The target is the fungal U6 snRNA-associated Sm-like protein LSm5.

Target sequence: MIELLDRSIGNRIKVILKADREFCGVLCGFDDFVNIVLEDVTEIFTNQEGRHECKLSRVLLNGNNICMIIPE

The starting design is a helical minibinder of 94 residues: MVTKEEIIKKLVEVVEKAGEIPGLISDKHVEEIKAFIEKAIANTDDKEYILGIIDMQIFLLETLEEDIEDPGDKELIRKLKKELRELYEEFKSQ

Predicted structure:
Amino acid sequence: MIELLDRSIGNRIKVILKADREFCGVLCGFDDFVNIVLEDVTEIFTNQEGRHECKLSRVLLNGNNICMIIPE
Amino acid sequence: MVTKEEIIKKLVEVVEKAGEIPGLISDKHVEEIKAFIEKAIANTDDKEYILGIIDMQIFLLETLEEDIEDPGDKELIRKLKKELRELYEEFKSQ
């Protein structure tokens, strides 16, 4: 996993979380627990009202909630 | 010897089985993860990168297991994690 994240620093990635939540943004950094800092972020989630987007400047994602990381 | 094709097949099978558990991963995300696995492994000969992808899928299953209440579904996830750890060690050793 560390090699995959190292290659992705400075690139846009998608982070899939529990409960059909996802964040897309530029990977700035990560730690050994897979806590992740993204910049220039779009948060996407789906509820009973449909699909929603939210723009964020920077977000810290807790590794405990992360399901998958998709580079690019 | 474990081939890239066998690794892809196993990783895809695992995410499909996890996706069968209701409310855990959306079908959209299952398809995105499958597409990533196929593309990423087919386009590399970097052993450490491929091991990293396997390890990420073990991490996925660990994250999902914490939210599973049904004992049968928990056991399925634990079995899938064991299979991925065996694949990881087999590929690492060759």

The site on the target takes in the N-terminal end (M1, E3, L4, R7), a stretch rich in charges (K14, I16, K18, D20, R21, E22), V34, and the segment from G63 to P71. The binder faces it with helices 2 and 3. All structures and binding outcomes here come from computation, and none has been measured. Each variant is compared with the parent, the best design so far, and its replacements are carried forward only if it improves on that parent.

The first variant is D46L+Y49L. The binder's loop residue D46 forms a salt bridge with target R7, and Y49, in helix 3, rests against target L4 and R7. This variant is expected to show binding on par with the parent. L46 only grazes R7, while L49 keeps L4. Neither the salt bridge nor the aromatic ring appears essential.

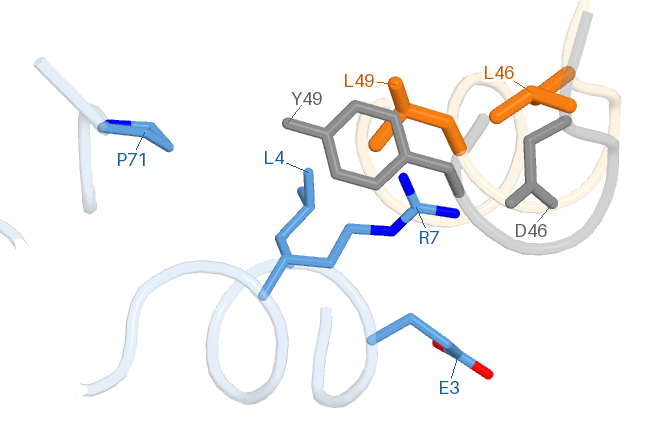
D46L+Y49L near target E3, L4 and R7, with old side chains in gray, new ones in orange and target residues in blue. Here and below, any dashes link polar atoms that lie close in one sampled model; some don't hold up in repeat predictions, and the text doesn't count them.

In H29Y+E48N, the helix 2 histidine lies against target I16 and D20 and hydrogen-bonds to E22, while E48, in helix 3, sits by the like-charged target E3. The prediction is that this variant binds less strongly than the parent. Y29 keeps the histidine's contacts and N48 still touches E3, but binder S26, F59 and T63 lose contact with target D20, G63 and N65, respectively. The larger ring may shift the binder, though the two effects cannot be separated.

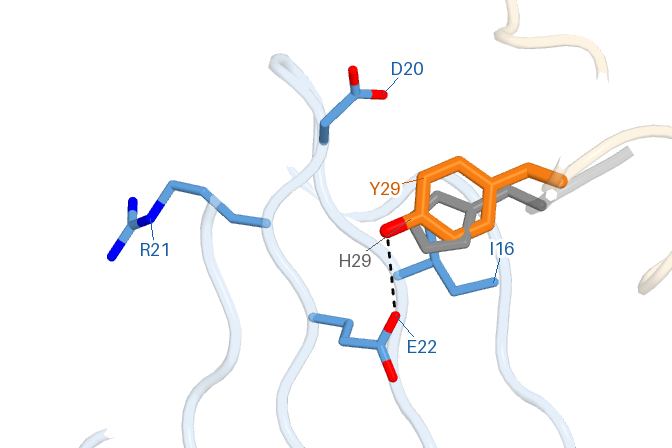
H29Y beside target I16, D20, R21 and E22.

K28E+D55L replaces a helix 2 lysine that pairs with target E22, close to the positive K14 and R51, and a helix 3 aspartate that brushes target M1. The variant shows reduced binding in the model. No reliable pose emerges. Repulsion between E28 and target E22 is plausible, but D55L could also contribute.

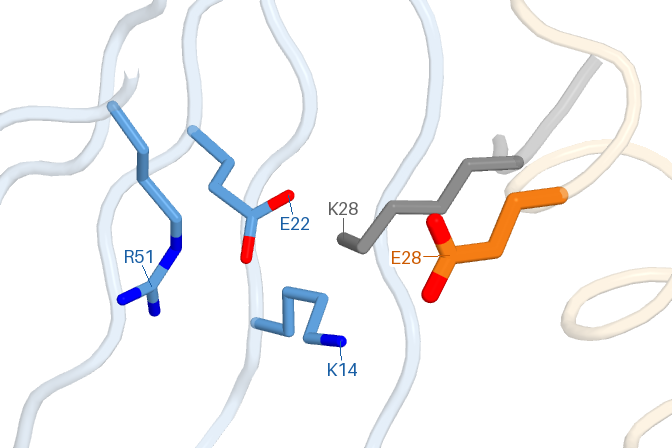
K28E with target K14, E22 and R51.

E48K on its own reverses the binder's charge next to target E3. The binder bearing it is expected to engage the target as tightly as the parent does. K48 scarcely reaches E3, so the original repulsion probably costs little.

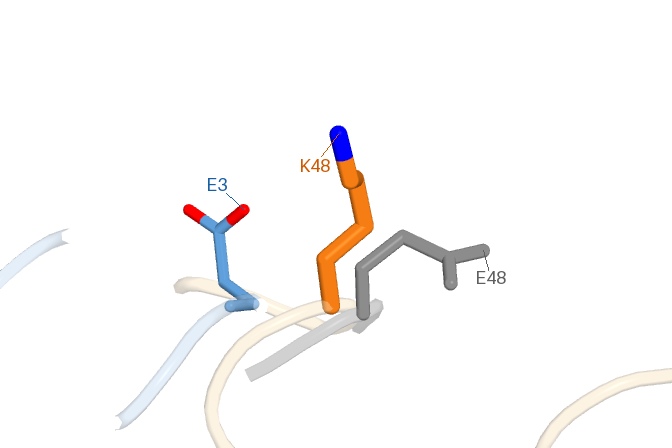
E48K next to target E3.

F59W+L60F enlarges neighbouring side chains in helix 3. F59 sits among target M1, V34, G63 and I66, and L60 leans on C67. With both applied, predicted binding is maintained. W59 touches target M1, F33 and V34, and F60 adds M68 to C67. Meanwhile binder F36 loses M68, and T63 stops packing against N65 and I66, so gains and losses may cancel.

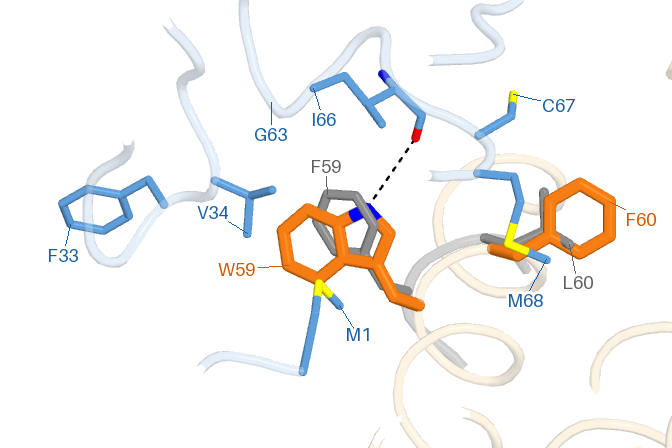
F59W+L60F among target M1, F33, V34, I66, C67 and M68.

E32S+Y49F removes the helix 2 salt bridge to target K14, along with the hydroxyl of the tyrosine lying on target L4 and R7. The binder's predicted hold loosens sharply. The complex has no dependable pose to inspect. Losing a charge pair is the larger chemical change, but this variant alone cannot assign the cause.

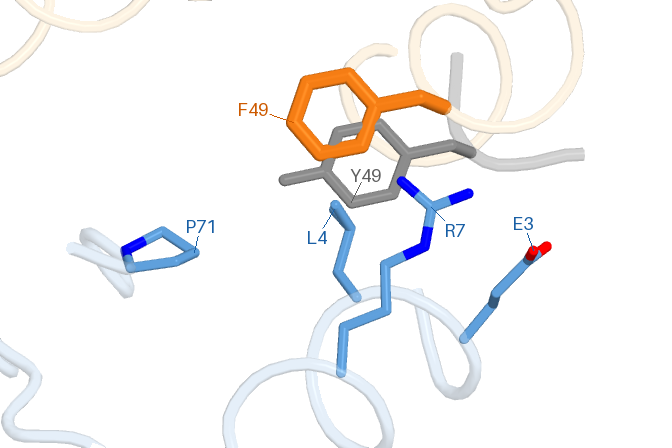
Y49F near target E3, L4, R7 and P71.

M56W changes the middle of helix 3, where methionine nestles among target M1, L4, M68 and I69. This variant is predicted to show weaker binding than the parent. W56 keeps those neighbours and adds L5, yet binder F59 loses target G63, and T63 loses its packing on N65 and I66. The rigid indole probably props the helix away from the target, where flexible methionine can adapt.

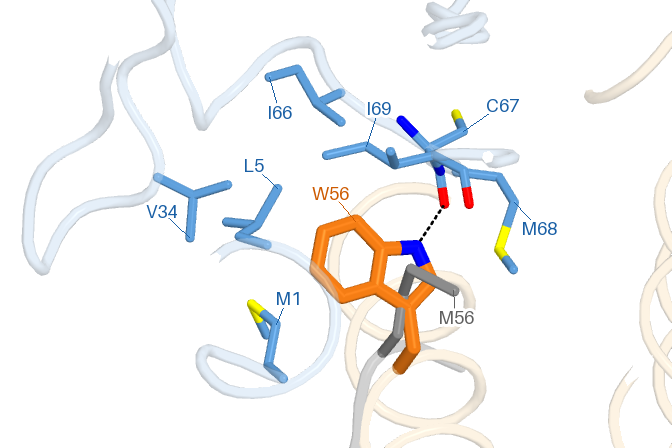
M56W among target M1, L5, M68 and I69.

Y49H+F59L alters the ring over target L4 and R7 and the ring among M1, V34, G63 and I66. It seems from the model that the variant binds less strongly than the parent. H49 retains both partners, but L59 reaches only M1. Leucine may be too small for a hollow that accepts phenylalanine or tryptophan, although the more polar H49 could share responsibility.

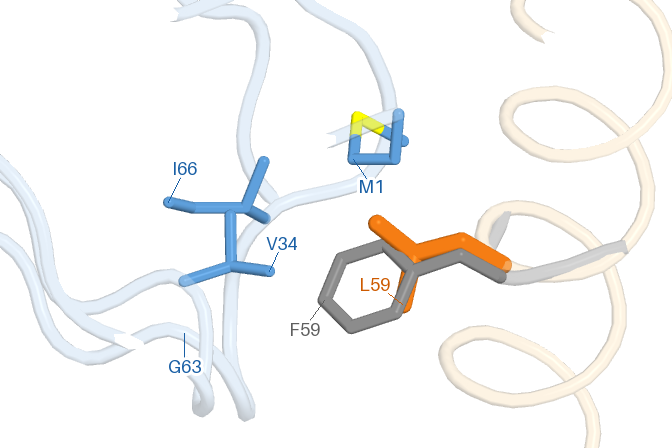
F59L with target M1, V34, G63 and I66.

In T63V+P71E, the helix 3 threonine touches target K18, N65 and I66 and hydrogen-bonds to the I66 backbone. The binder's P71, in helix 4, has no lasting target contact. The variant shows reduced computed binding. V63 touches only N64, and E71 stays off the target. Valine matches threonine in shape but lacks the hydroxyl, which suggests that the hydrogen bond matters. An indirect effect of losing the proline remains possible.

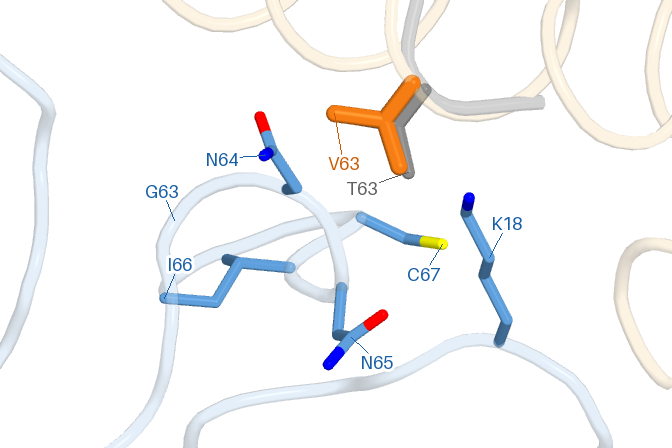
T63V near target K18, N64, N65 and I66.

L60M replaces the leucine resting on target C67. The binder bearing it is predicted to engage the target more tightly than the parent does. M60 has the same partner, while binder S26 loses its hydrogen bond to target D20 and F36 loses M68, so the contacts do not explain the gain. An unbranched, flexible chain may simply fit C67 better. This variant becomes the parent.

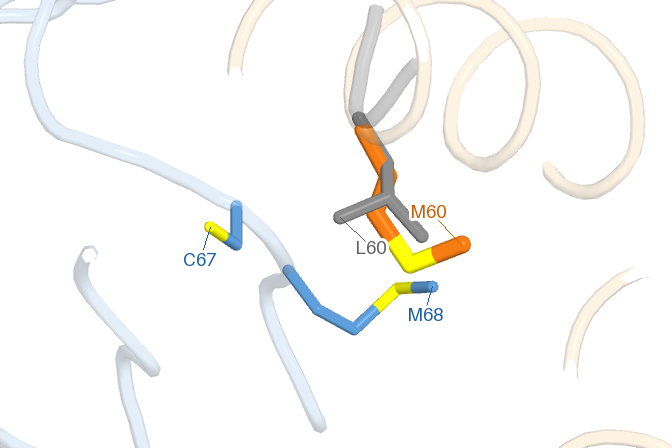
L60M beside target C67 and M68.

Y49F now comes alone, at a tyrosine that touches target E3, L4 and R7 in this parent. With it applied, modelled binding is maintained. F49 keeps L4 and R7, so the hydroxyl looks dispensable. That points to E32S as the likelier cause of the earlier large drop, though the parent has since changed.

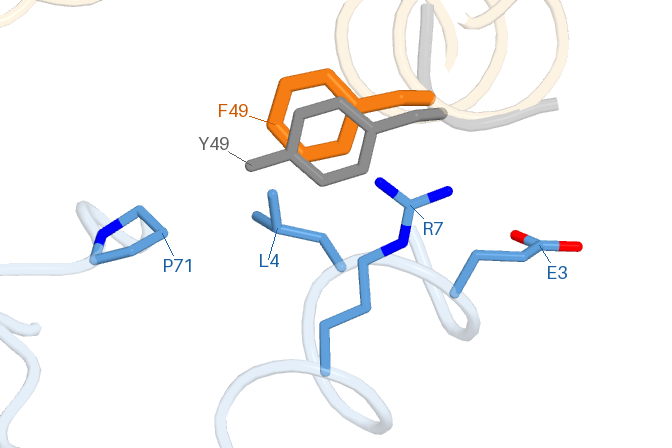
Y49F with target E3, L4 and R7.

G52A+Q57M changes two helix 3 positions. G52 makes a backbone-to-backbone hydrogen bond with target M1, and Q57 has no consistent contact. The modelled hold on the target tightens. A52 preserves the hydrogen bond, and M57 lightly touches target M68. Alanine may steady the helix, and methionine may extend its nonpolar face, but neither can be credited alone. Both join L60M in the new parent.

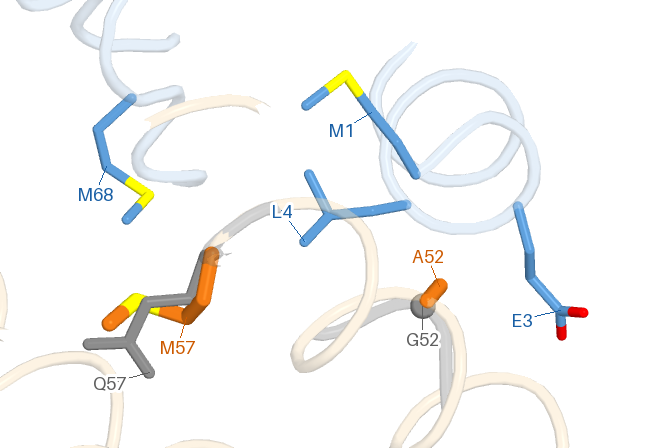
G52A+Q57M near target M1, E3, L4 and M68.

E48K+D55Q removes two acids from helix 3, one near target E3 and the other just brushing M1. This variant is expected to show binding on par with the parent. K48 hardly meets E3, and Q55 gains a hydrogen bond to the M1 backbone. That bond may do little more than replace one with water.

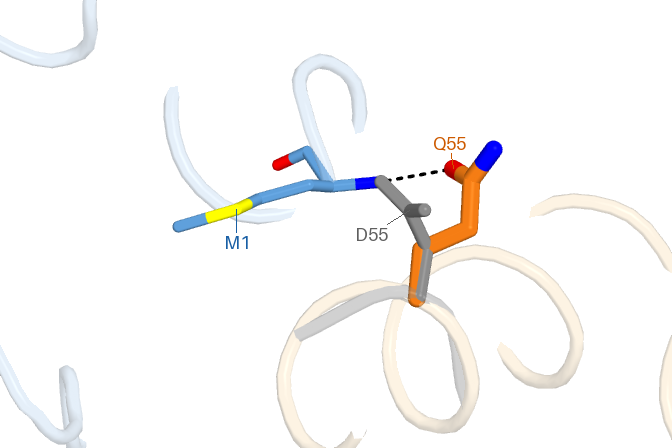
D55Q next to target M1.

K17E+E48K pairs the reversal near target E3 with one in helix 1, at a lysine that makes no stable target contact. The variant is predicted to bind about as strongly as the parent. E17 stays clear of the target, while K48 now forms a salt bridge with E3. A charge pair at this edge of the site seems to be worth little.

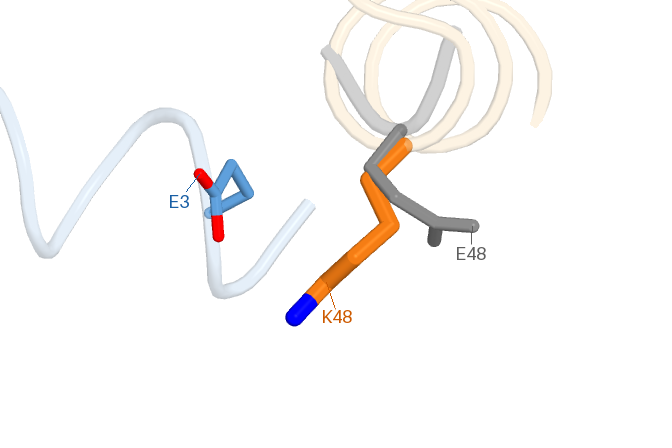
E48K and target E3.

T63V+P71E returns on the current parent, where T63 touches target K18, N65, I66 and C67 and still bonds to the I66 backbone. Binder P71 remains off the interface. The variant shows reduced binding in the prediction. V63 packs against K18 and I66 without the hydrogen bond, and E71 makes no lasting contact. Nonpolar packing apparently cannot stand in for the hydroxyl, though P71E is again a confounder.

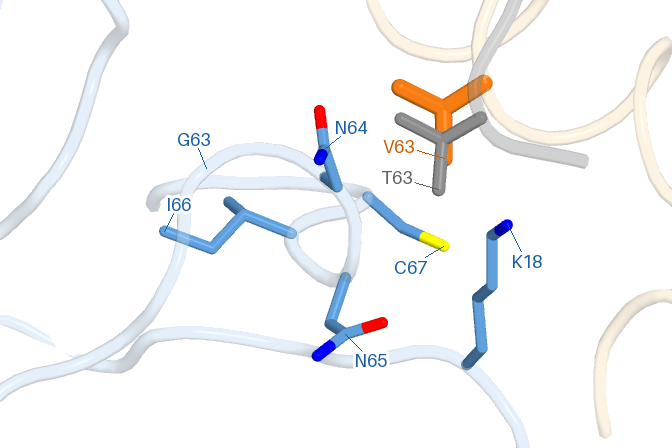
T63V among target K18, N65, I66 and C67.

K28Q+M60L neutralizes the lysine paired with target E22 and restores leucine against C67. The binder bearing both is expected to engage the target less tightly than the parent does. Q28 only skims E22, L60 still touches C67, and binder A52 loses its backbone bond to target M1. Undoing the favorable L60M could account for the drop, so the cost of losing the salt bridge is uncertain.

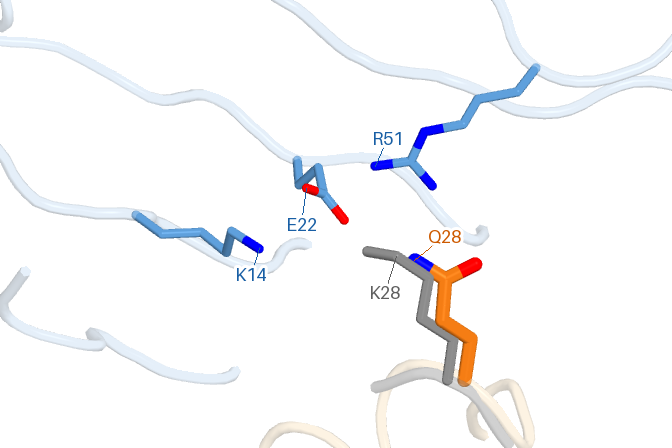
K28Q near target K14, E22 and R51.

E32K+D67P replaces the helix 2 glutamate paired with target K14 and the helix 3 aspartate paired with target K18. With these applied, predicted binding is reduced. K32 sits near the like-charged K14 and bridges to E22, which binder K28 gives up. P67 has no persistent contact. The variant thus trades established salt bridges for one with a partner that was already served, and proline may also distort the helix.

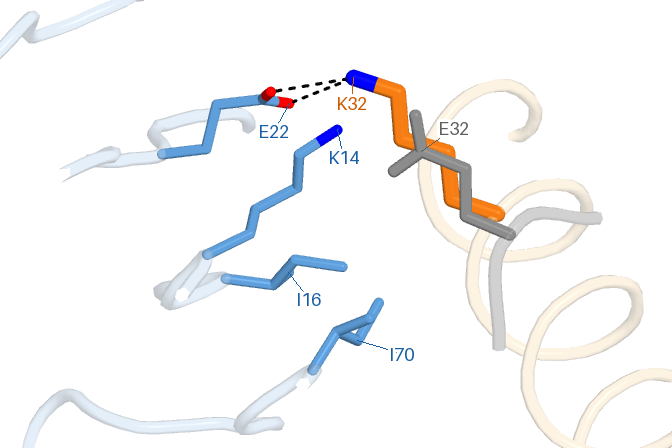
E32K with target K14, I16, E22 and I70.

E32L+T63E changes both the partner of target K14 and the threonine bonded to the I66 backbone. The computed hold on the target loosens greatly. L32 makes only glancing contact with K14, E22 and I70. E63 forms a salt bridge and a backbone hydrogen bond with K18 but leaves N65, I66 and C67, and binder A52 loses its bond to target M1. Binder E66 and D67 already pair with K18, so another acid probably cannot repay the anchors lost.

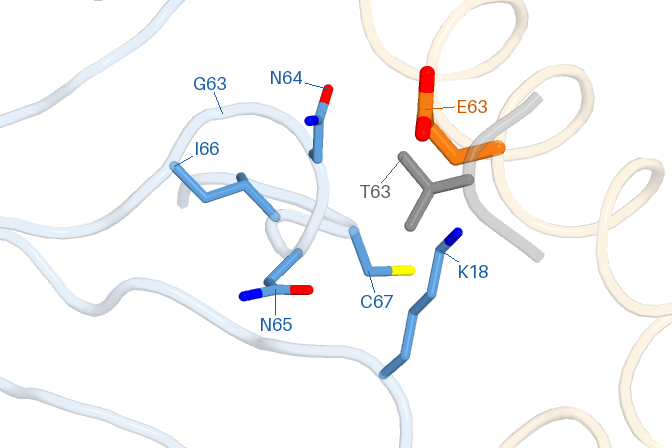
T63E beside target K18, N65, I66 and C67.

The best design overall is G52A+Q57M+L60M. It has a confidently modelled interface and is predicted to bind far better than the starting design.

Final sequence: MVTKEEIIKKLVEVVEKAGEIPGLISDKHVEEIKAFIEKAIANTDDKEYILAIIDMMIFMLETLEEDIEDPGDKELIRKLKKELRELYEEFKSQ

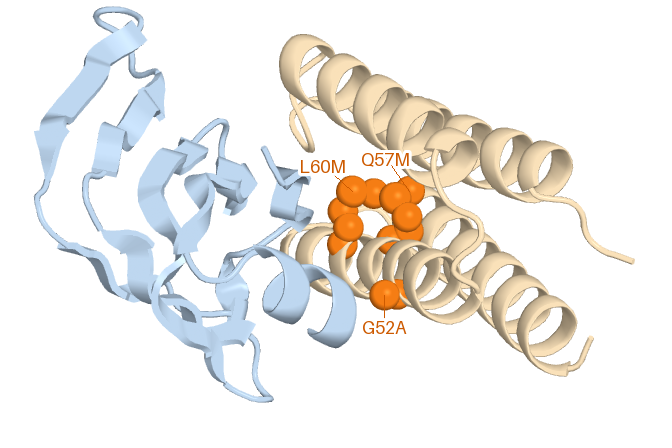
The final complex, with the target in pale blue, the binder in pale orange and side chains that differ from the start as orange spheres.

The predictions favor a binder with a closely fitted nonpolar face on helix 3. That means methionine at 56 among target M1, L4, M68 and I69, a large aromatic at 59 by M1 and V34, and methionine at 60 on C67. Alanine at 52 and methionine at 57 are favored as a pair. Binder H29, I33, F36 and L64 complete the packing, though none was tested alone.

Around this core, the models favor threonine at 63 for the target's I66 backbone, lysine at 28 for E22, glutamate at 32 for K14, and the acids retained at 66 and 67 for K18. These preferences rest on contacts and paired replacements, so they are less certain. Position 48 tolerates either charge, and position 49 accepts phenylalanine. The predictions argue against tryptophan at 56, probably against shrinking 59, and against giving up the existing polar anchors for new contacts, since extra contacts do not reliably improve predicted binding.